The target is the 50S ribosomal protein L7ae-like protein from Eubacteriales: MTDELVSLIKSSDKVVGTKQVIKAIMDGTLRCVIVSDDADGYMVDKVEKAAKSANVKVYHTASMVELGKVCGIEVAALTAGIKK

The starting binder is a nanobody, numbered sequentially like the target: EVQLVESGGGLVQAGGSLGLSCSASGLTFSDYSMGWYRQAPGKQREFVARIYTDGSTLYADTVKGRFTISRDNAKNTVYLQMNSLKPEDTAVYYCSSRRAGVGQYWGQGTLVTVSS

Backbone model:
Amino acid sequence: MTDELVSLIKSSDKVVGTKQVIKAIMDGTLRCVIVSDDADGYMVDKVEKAAKSANVKVYHTASMVELGKVCGIEVAALTAGIKK
Amino acid sequence: EVQLVESGGGLVQAGGSLGLSCSASGLTFSDYSMGWYRQAPGKQREFVARIYTDGSTLYADTVKGRFTISRDNAKNTVYLQMNSLKPEDTAVYYCSSRRAGVGQYWGQGTLVTVSS
Repeated sequence: MTDELVSLIKSSDKVVGTKQVIKAIMDGTLRCVIVSDDADGYMVDKVEKAAKSANVKVYHTASMVELGKVCGIEVAALTAGIKK
Repeated sequence: EVQLVESGGGLVQAGGSLGLSCSASGLTFSDYSMGWYRQAPGKQREFVARIYTDGSTLYADTVKGRFTISRDNAKNTVYLQMNSLKPEDTAVYYCSSRRAGVGQYWGQGTLVTVSS
């Protein structure tokens, strides 16, 4: 995960969790999403497809544990969304 | 056991084309989303492309329009056609697979070198 992306996540309002991210994609409130490569394939495939359909930029990171830490939560994050 | 074996890597001049393939065994191939990632020396592994079980695709912005992912479920094989290659595309390319209830399986990688 690049330093630029880490800074964006830490400085922005964010949505964490697959259901919440998909809902926010459909509501048009996100500027981008982040998916974790080690997360459950069904869940992240759904987010990737929803983001593509809505023209929302998708970033990929290797570790859901790292994504959780960067989002400031004590659990792993499969996906996160950055609010507009 | 799941095995993903990449092939087709090599040395190619900038502007050239190269086709990669990945043979999968030990899985019900049609249940898996298949993907390609790459890792250049000293850099983090990055997403390149994915093809889903329904045949739809997703590409990284850096390769969109130049690379094409496809799959042949009868042959348990996923392909990556790479056109208009640039020196920046030099990397080890990894095949990956994932499905519901499973994270990703990874291949051993195949080296692609694009010379200027």

The structures and binding effects here may be plausible, but they are all computed rather than measured.

Q: The binder's A100, in CDR3, rests against the target's Y42. In the model, does A100->P tighten or loosen the complex?

A: It loosens it greatly, leaving no reliable binding position. Proline restricts the backbone and removes its NH, which this part of the loop may not tolerate.

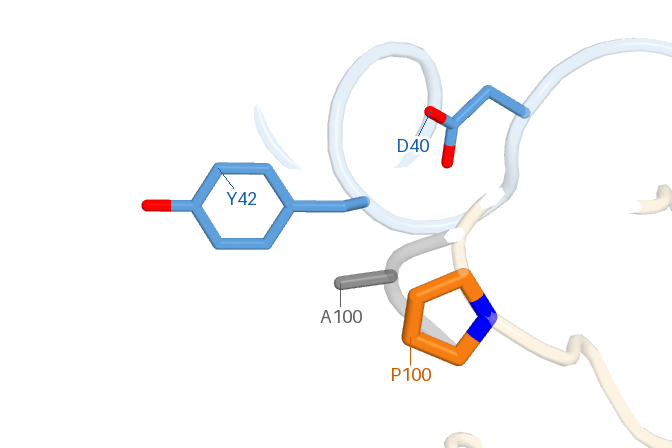
A100->P beside the target's D40 and Y42, with the old side chain gray, the new one orange and target residues blue. These views use one predicted model apiece and draw its polar contacts as dashes; the description keeps to bonds found in a majority of the models.

Q: Is A100->W, at that same contact with the target's Y42, predicted to make a better binder?

A: No, a far worse one, with an uncertain placement. Tryptophan could in principle stack with tyrosine, but it may be too bulky for this spot.

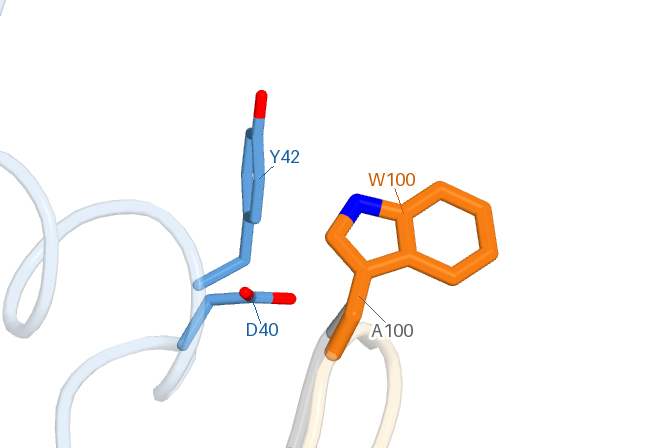
A100->W near the target's D40 and Y42.

Q: The binder's Y52, in CDR2, lies against the target's D45 and K49 and hydrogen-bonds to E48. Does the Y52->Q mutant hold on more tightly?

A: Seemingly not; its predicted grip loosens sharply, and no clear arrangement emerges. Glutamine can hydrogen-bond, but probably cannot replace the ring's broad contact with the target's helix.

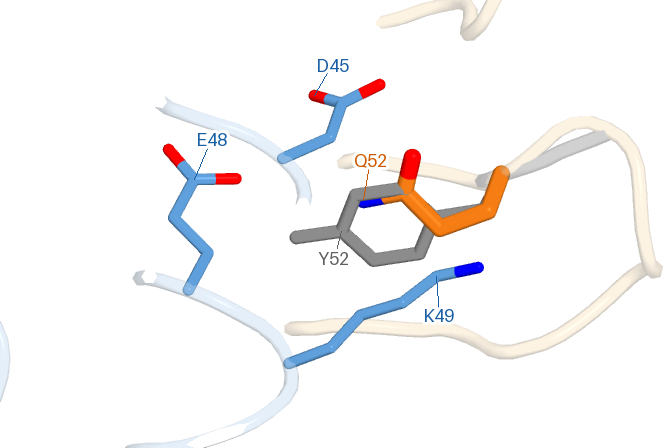
Y52->Q, overlaid on the earlier pose, with the target's D45, E48 and K49.

Q: In CDR1, the binder's S33 hydrogen-bonds to the target's D45. If S33->I were the only difference, would predicted binding stay the same?

A: No, it would fall steeply, with no dependable docking. Isoleucine has no hydroxyl and likely puts greasy bulk beside a charged group.

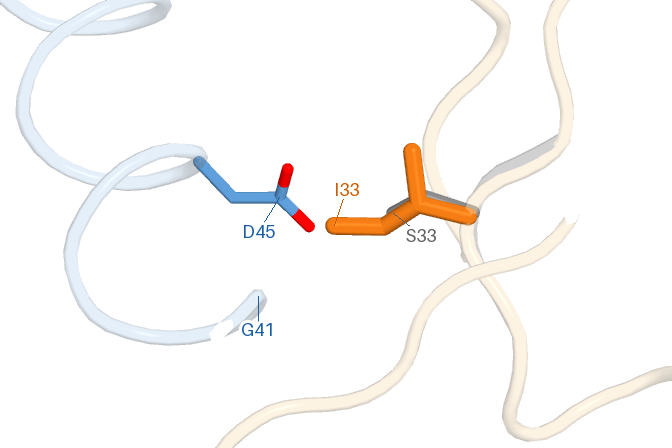
S33->I, overlaid on the earlier pose, with the target's G41 and D45.

Q: The binder's R98, in CDR3, lies along the target's G41 and V44 and forms salt bridges with D45 and E48, while binder A100 touches target Y42. Do R98->N and A100->S together tighten or loosen the modelled complex?

A: They loosen it drastically, and the placement becomes unreliable. Losing two salt bridges is a plausible cause, but this mutant cannot separate the two changes.

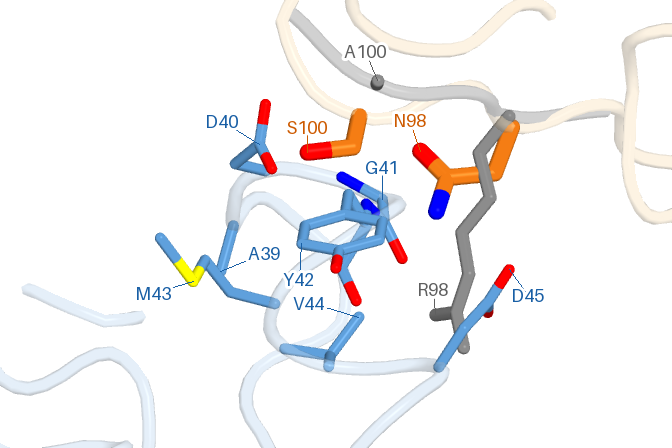
R98->N and A100->S, overlaid on the earlier pose, with the target's stretch from A39 to D45.

Q: The binder's R50, in CDR2, forms a salt bridge with the target's E48, and its R99, in CDR3, only grazes target D40, G41 and Y42. Should R50->Y with R99->H make a better binder?

A: No, the prediction is far worse, with no settled position. Tyrosine cannot keep the salt bridge, though either change could contribute.

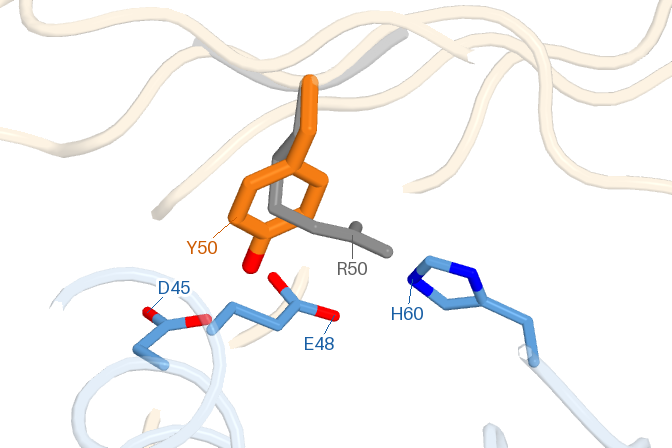
R50->Y, overlaid on the earlier pose, with the target's D45, E48 and H60.

Q: Back at the binder's R98, which bridges the target's D45 and E48, does the R98->H mutant hold on more tightly?

A: Seemingly not; its modelled grip is far weaker and its docking doubtful. Histidine is shorter and mostly uncharged at neutral pH, so it probably cannot serve both acids.

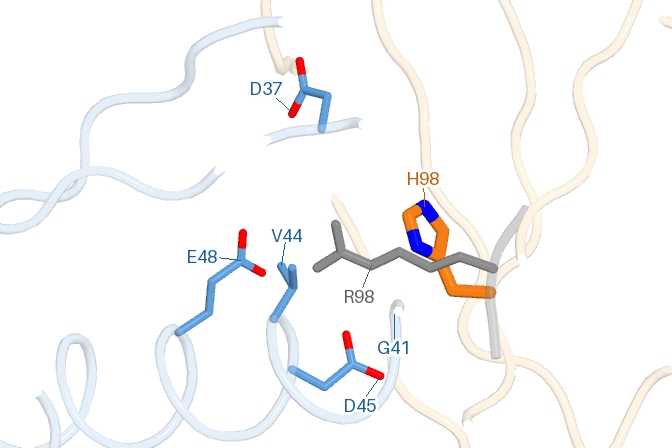
R98->H among the target's D37, G41, V44, D45 and E48.

Q: The binder's Y52 hydrogen-bonds to the target's E48, and the backbone of its G101, in CDR3, to target D40. With Y52->F and G101->I, would predicted binding stay the same?

A: No, it would drop heavily, leaving no trustworthy arrangement. Phenylalanine keeps the ring but loses the hydroxyl, and isoleucine may strain or crowd the loop. Either could be responsible.

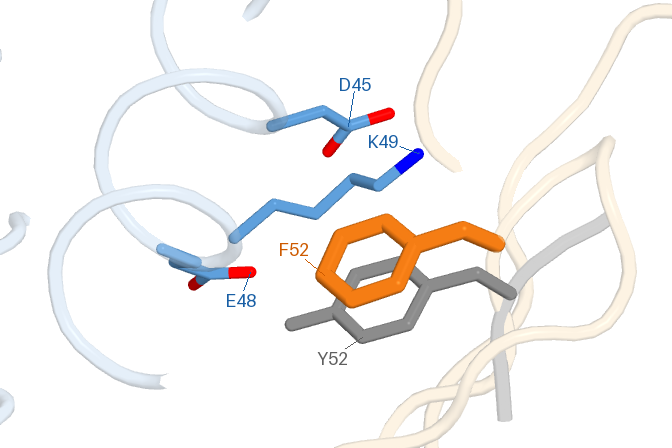
Y52->F beside the target's D45, E48 and K49.

Q: The binder's L58, in CDR2, nestles against the target's E48 and K52. In the model, does L58->S tighten or loosen the complex?

A: It loosens it severely, and the binder finds no convincing position. Serine is probably too small and polar to cover the carbon stems of those long side chains.

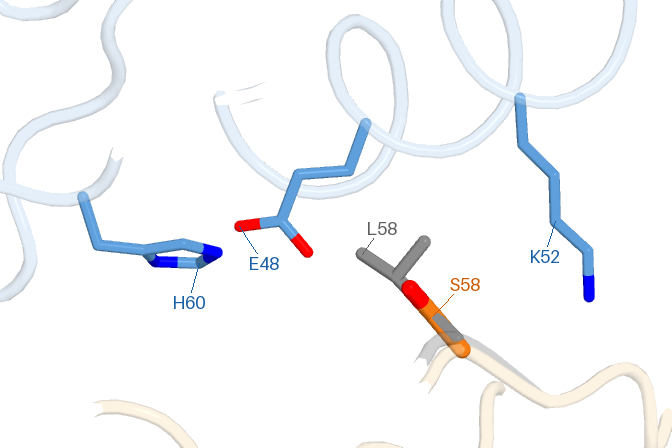
L58->S with the target's E48, K52 and H60.

Q: The binder's S56, also in CDR2, just brushes the target's K49. Is S56->Y expected to make a better binder?

A: No, a much worse one, whose placement is unclear. The faint original contact doesn't explain so large a loss, though a big ring may not fit here.

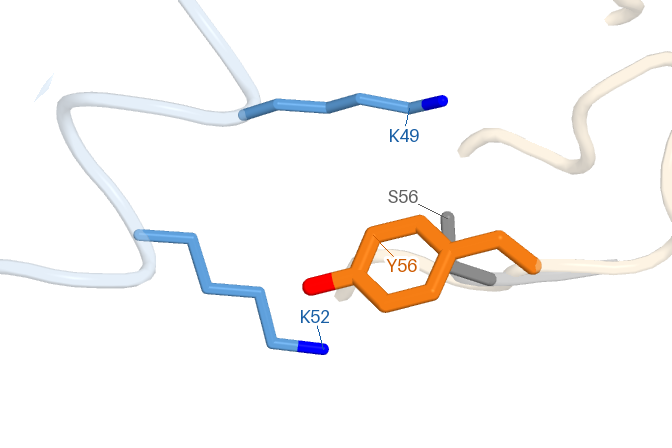
S56->Y near the target's K49 and K52.

Q: The binder's Y52 touches the target's D45, E48 and K49. Does the Y52->N mutant hold on more tightly?

A: Seemingly not; the predicted grip is far looser, with no reliable docking. Asparagine is shorter still than glutamine, and likely supplies neither tyrosine's surface nor its reach.

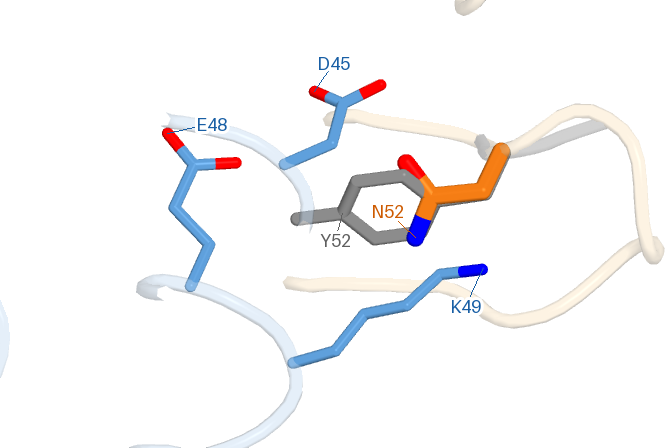
Y52->N, overlaid on the earlier pose, with the target's D45, E48 and K49.

Q: In CDR3, the binder's V102 makes a backbone-to-backbone hydrogen bond with the target's G41. If V102->P were the only difference, would predicted binding stay the same?

A: No, it would increase, and this mutant becomes the current lead. The proline only skims the target's D38, A39 and D40, and binder A100 loses its contact with target Y42. However, the binder's G101 and G103 gain backbone hydrogen bonds to the target's G41 and D38, respectively. Proline may help by holding the loop in a shape that lets its neighbors bond.

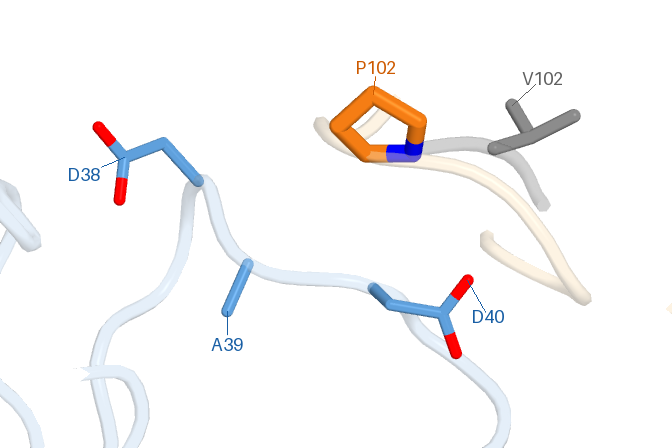
V102->P beside the target's D38, A39 and D40.

Q: In the current lead's CDR3, G103 bonds backbone to backbone with the target's D38 and A39, and Q104 hydrogen-bonds to the backbone of target D37. Do G103->P and Q104->E tighten or loosen the modelled complex?

A: They loosen it greatly, and no firm placement survives. Proline removes a backbone donor, while glutamate brings negative charge to an acidic loop. Both are plausible causes.

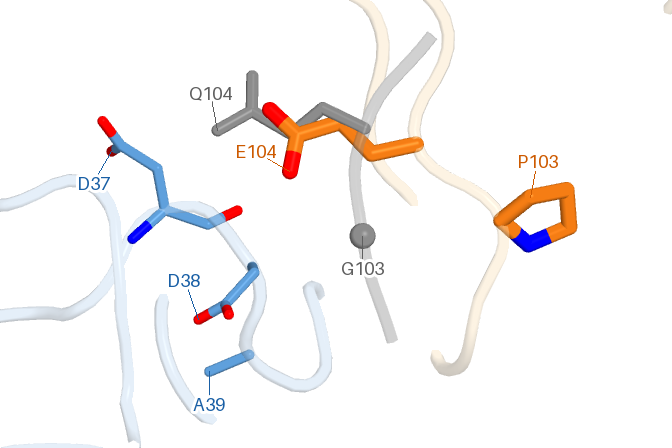
G103->P and Q104->E, overlaid on the earlier pose, with the target's D37, D38 and A39.

Q: The current lead's R50 lies against the target's E48 and forms a salt bridge with it. Is R50->Y alone predicted to make a better binder?

A: No, a far worse one, again without a clear position. Here the change is damaging without R99->H, which suggests that the charge pairing matters.

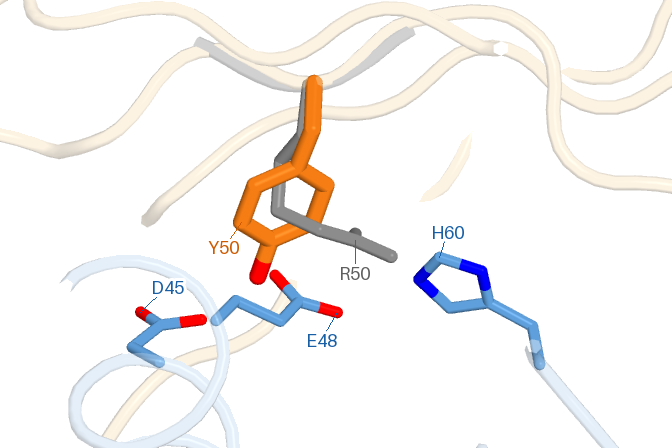
R50->Y, overlaid on the earlier pose, with the target's D45, E48 and H60.

Q: The current lead's L58 sits against the target's E48 and K52. Does the L58->F mutant hold on more tightly?

A: Seemingly yes, by the prediction, and it becomes the current lead, keeping V102->P. The ring still touches the target's K52 and now meets its V58 in place of E48. Together with the serine result, this suggests that the site rewards a large nonpolar surface.

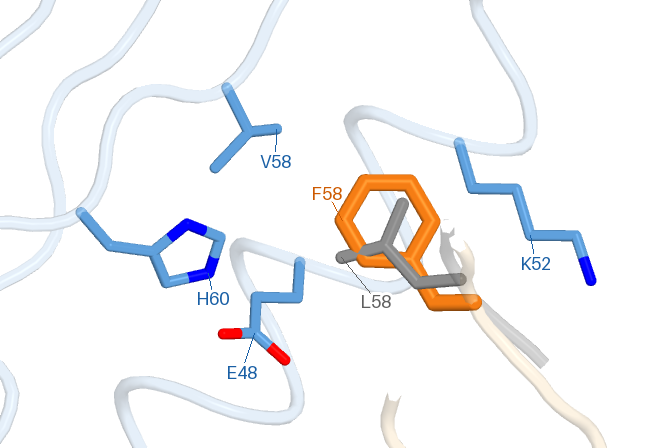
L58->F with the target's E48, K52, V58 and H60.

Q: The binder's S56 grazes the target's K49, while its Q104 leans on target D37 and hydrogen-bonds to that residue's backbone. With S56->D and Q104->N, would predicted binding stay the same?

A: No, it would increase, and both changes join the current lead. The binder's D56 forms a salt bridge with the target's K52, and its shorter N104 hydrogen-bonds to the backbones of target D37 and A39. Each looks useful, but neither is tested alone.

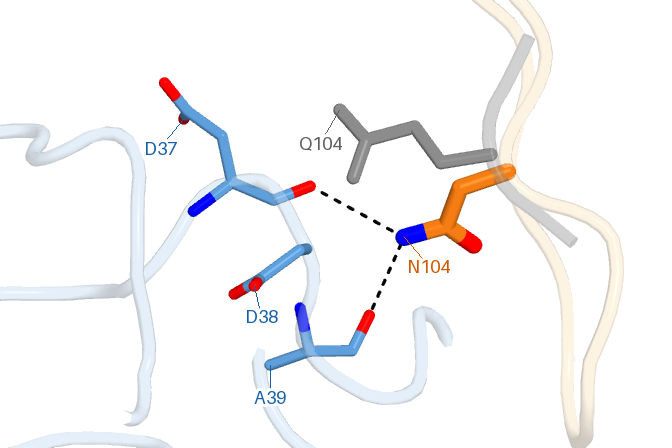
Q104->N beside the target's D37, D38 and A39.

Q: The current lead's R50 still pairs with the target's E48. In the model, does R50->G tighten or loosen the complex?

A: It loosens it sharply, and the docking becomes uncertain. With both a large and a tiny neutral replacement faring badly, the missing positive charge is the likely common cause.

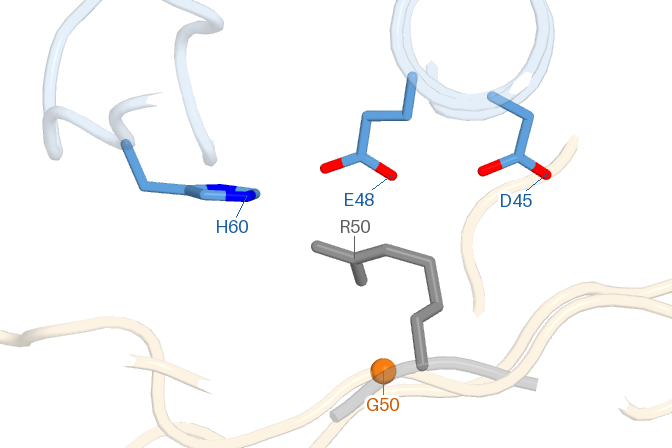
R50->G with the target's D45, E48 and H60.

Q: The current lead's Y52 covers the target's D45 and K49 and hydrogen-bonds to E48. Should Y52->L make a better binder?

A: No, the computed result is far worse, with no dependable arrangement. Neither polar nor greasy substitutes stand in for tyrosine, so the site probably uses both its ring and its hydroxyl.

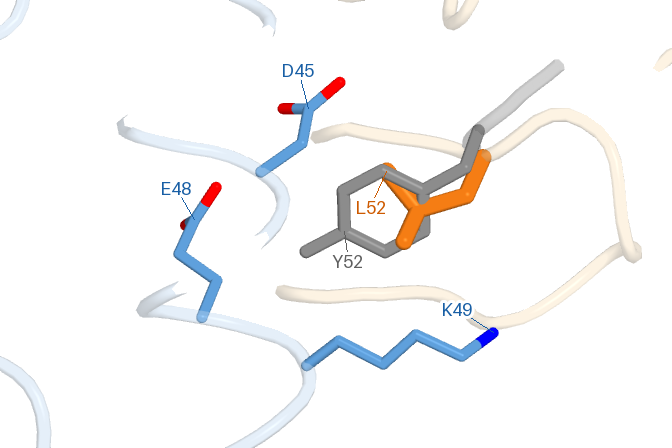
Y52->L beside the target's D45, E48 and K49.

Q: The current lead's R98 runs past the target's G41 and V44 and pairs with D45 and E48. Does the R98->D mutant hold on more tightly?

A: Seemingly not; its predicted grip weakens enormously, leaving no credible position. Aspartate lacks arginine's reach and would likely repel both acids.

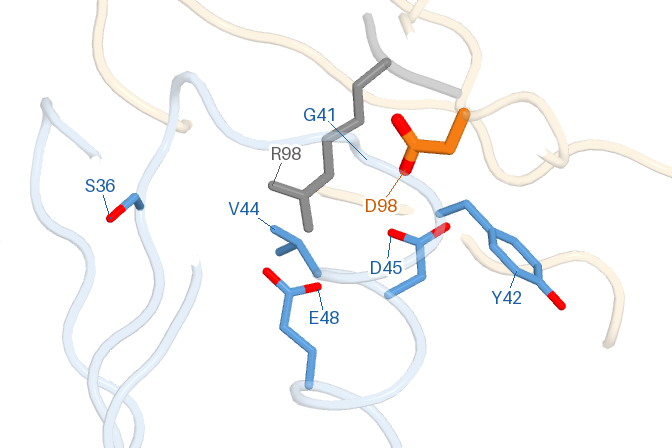
R98->D among the target's S36, G41, Y42, V44, D45 and E48.

The best design carries S56->D, L58->F, V102->P and Q104->N. It is predicted to bind far better than the start, with a confidently modelled interface: EVQLVESGGGLVQAGGSLGLSCSASGLTFSDYSMGWYRQAPGKQREFVARIYTDGDTFYADTVKGRFTISRDNAKNTVYLQMNSLKPEDTAVYYCSSRRAGPGNYWGQGTLVTVSS

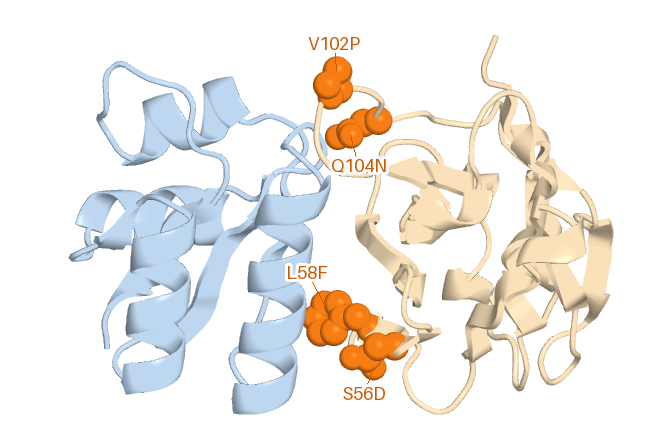
The final complex, with the target pale blue, the binder pale orange and the changed side chains as orange spheres.

So what does this target want? The predictions favor a binder that matches the charges along its helix. The target's D45 and E48 are met by the binder's arginines at 50 and 98, a small hydrogen-bonding serine at 33 and tyrosine at 52. Further along, the target's K49 and K52 pair with binder aspartates at 54 and 56, and phenylalanine at binder position 58 covers target K52 and V58.

Against the target's D37 to G41 loop, the predictions favor backbone hydrogen bonds from a CDR3 with proline at 102 and a neutral amide at 104. The binder's small A100 touches target Y42 again in the final design. The framework adds contacts that no mutant tests: binder Y37, Q44, F47 and D61 meet target D37, M1, H60 and K57, respectively.

The predictions argue against replacing the binder's R50, Y52 or R98, adding bulk at 33, 56 or 100, or shrinking 58 to a small polar residue. Proline depends on where it goes: it is favored at 102, disfavored at 100 and suspect at 103.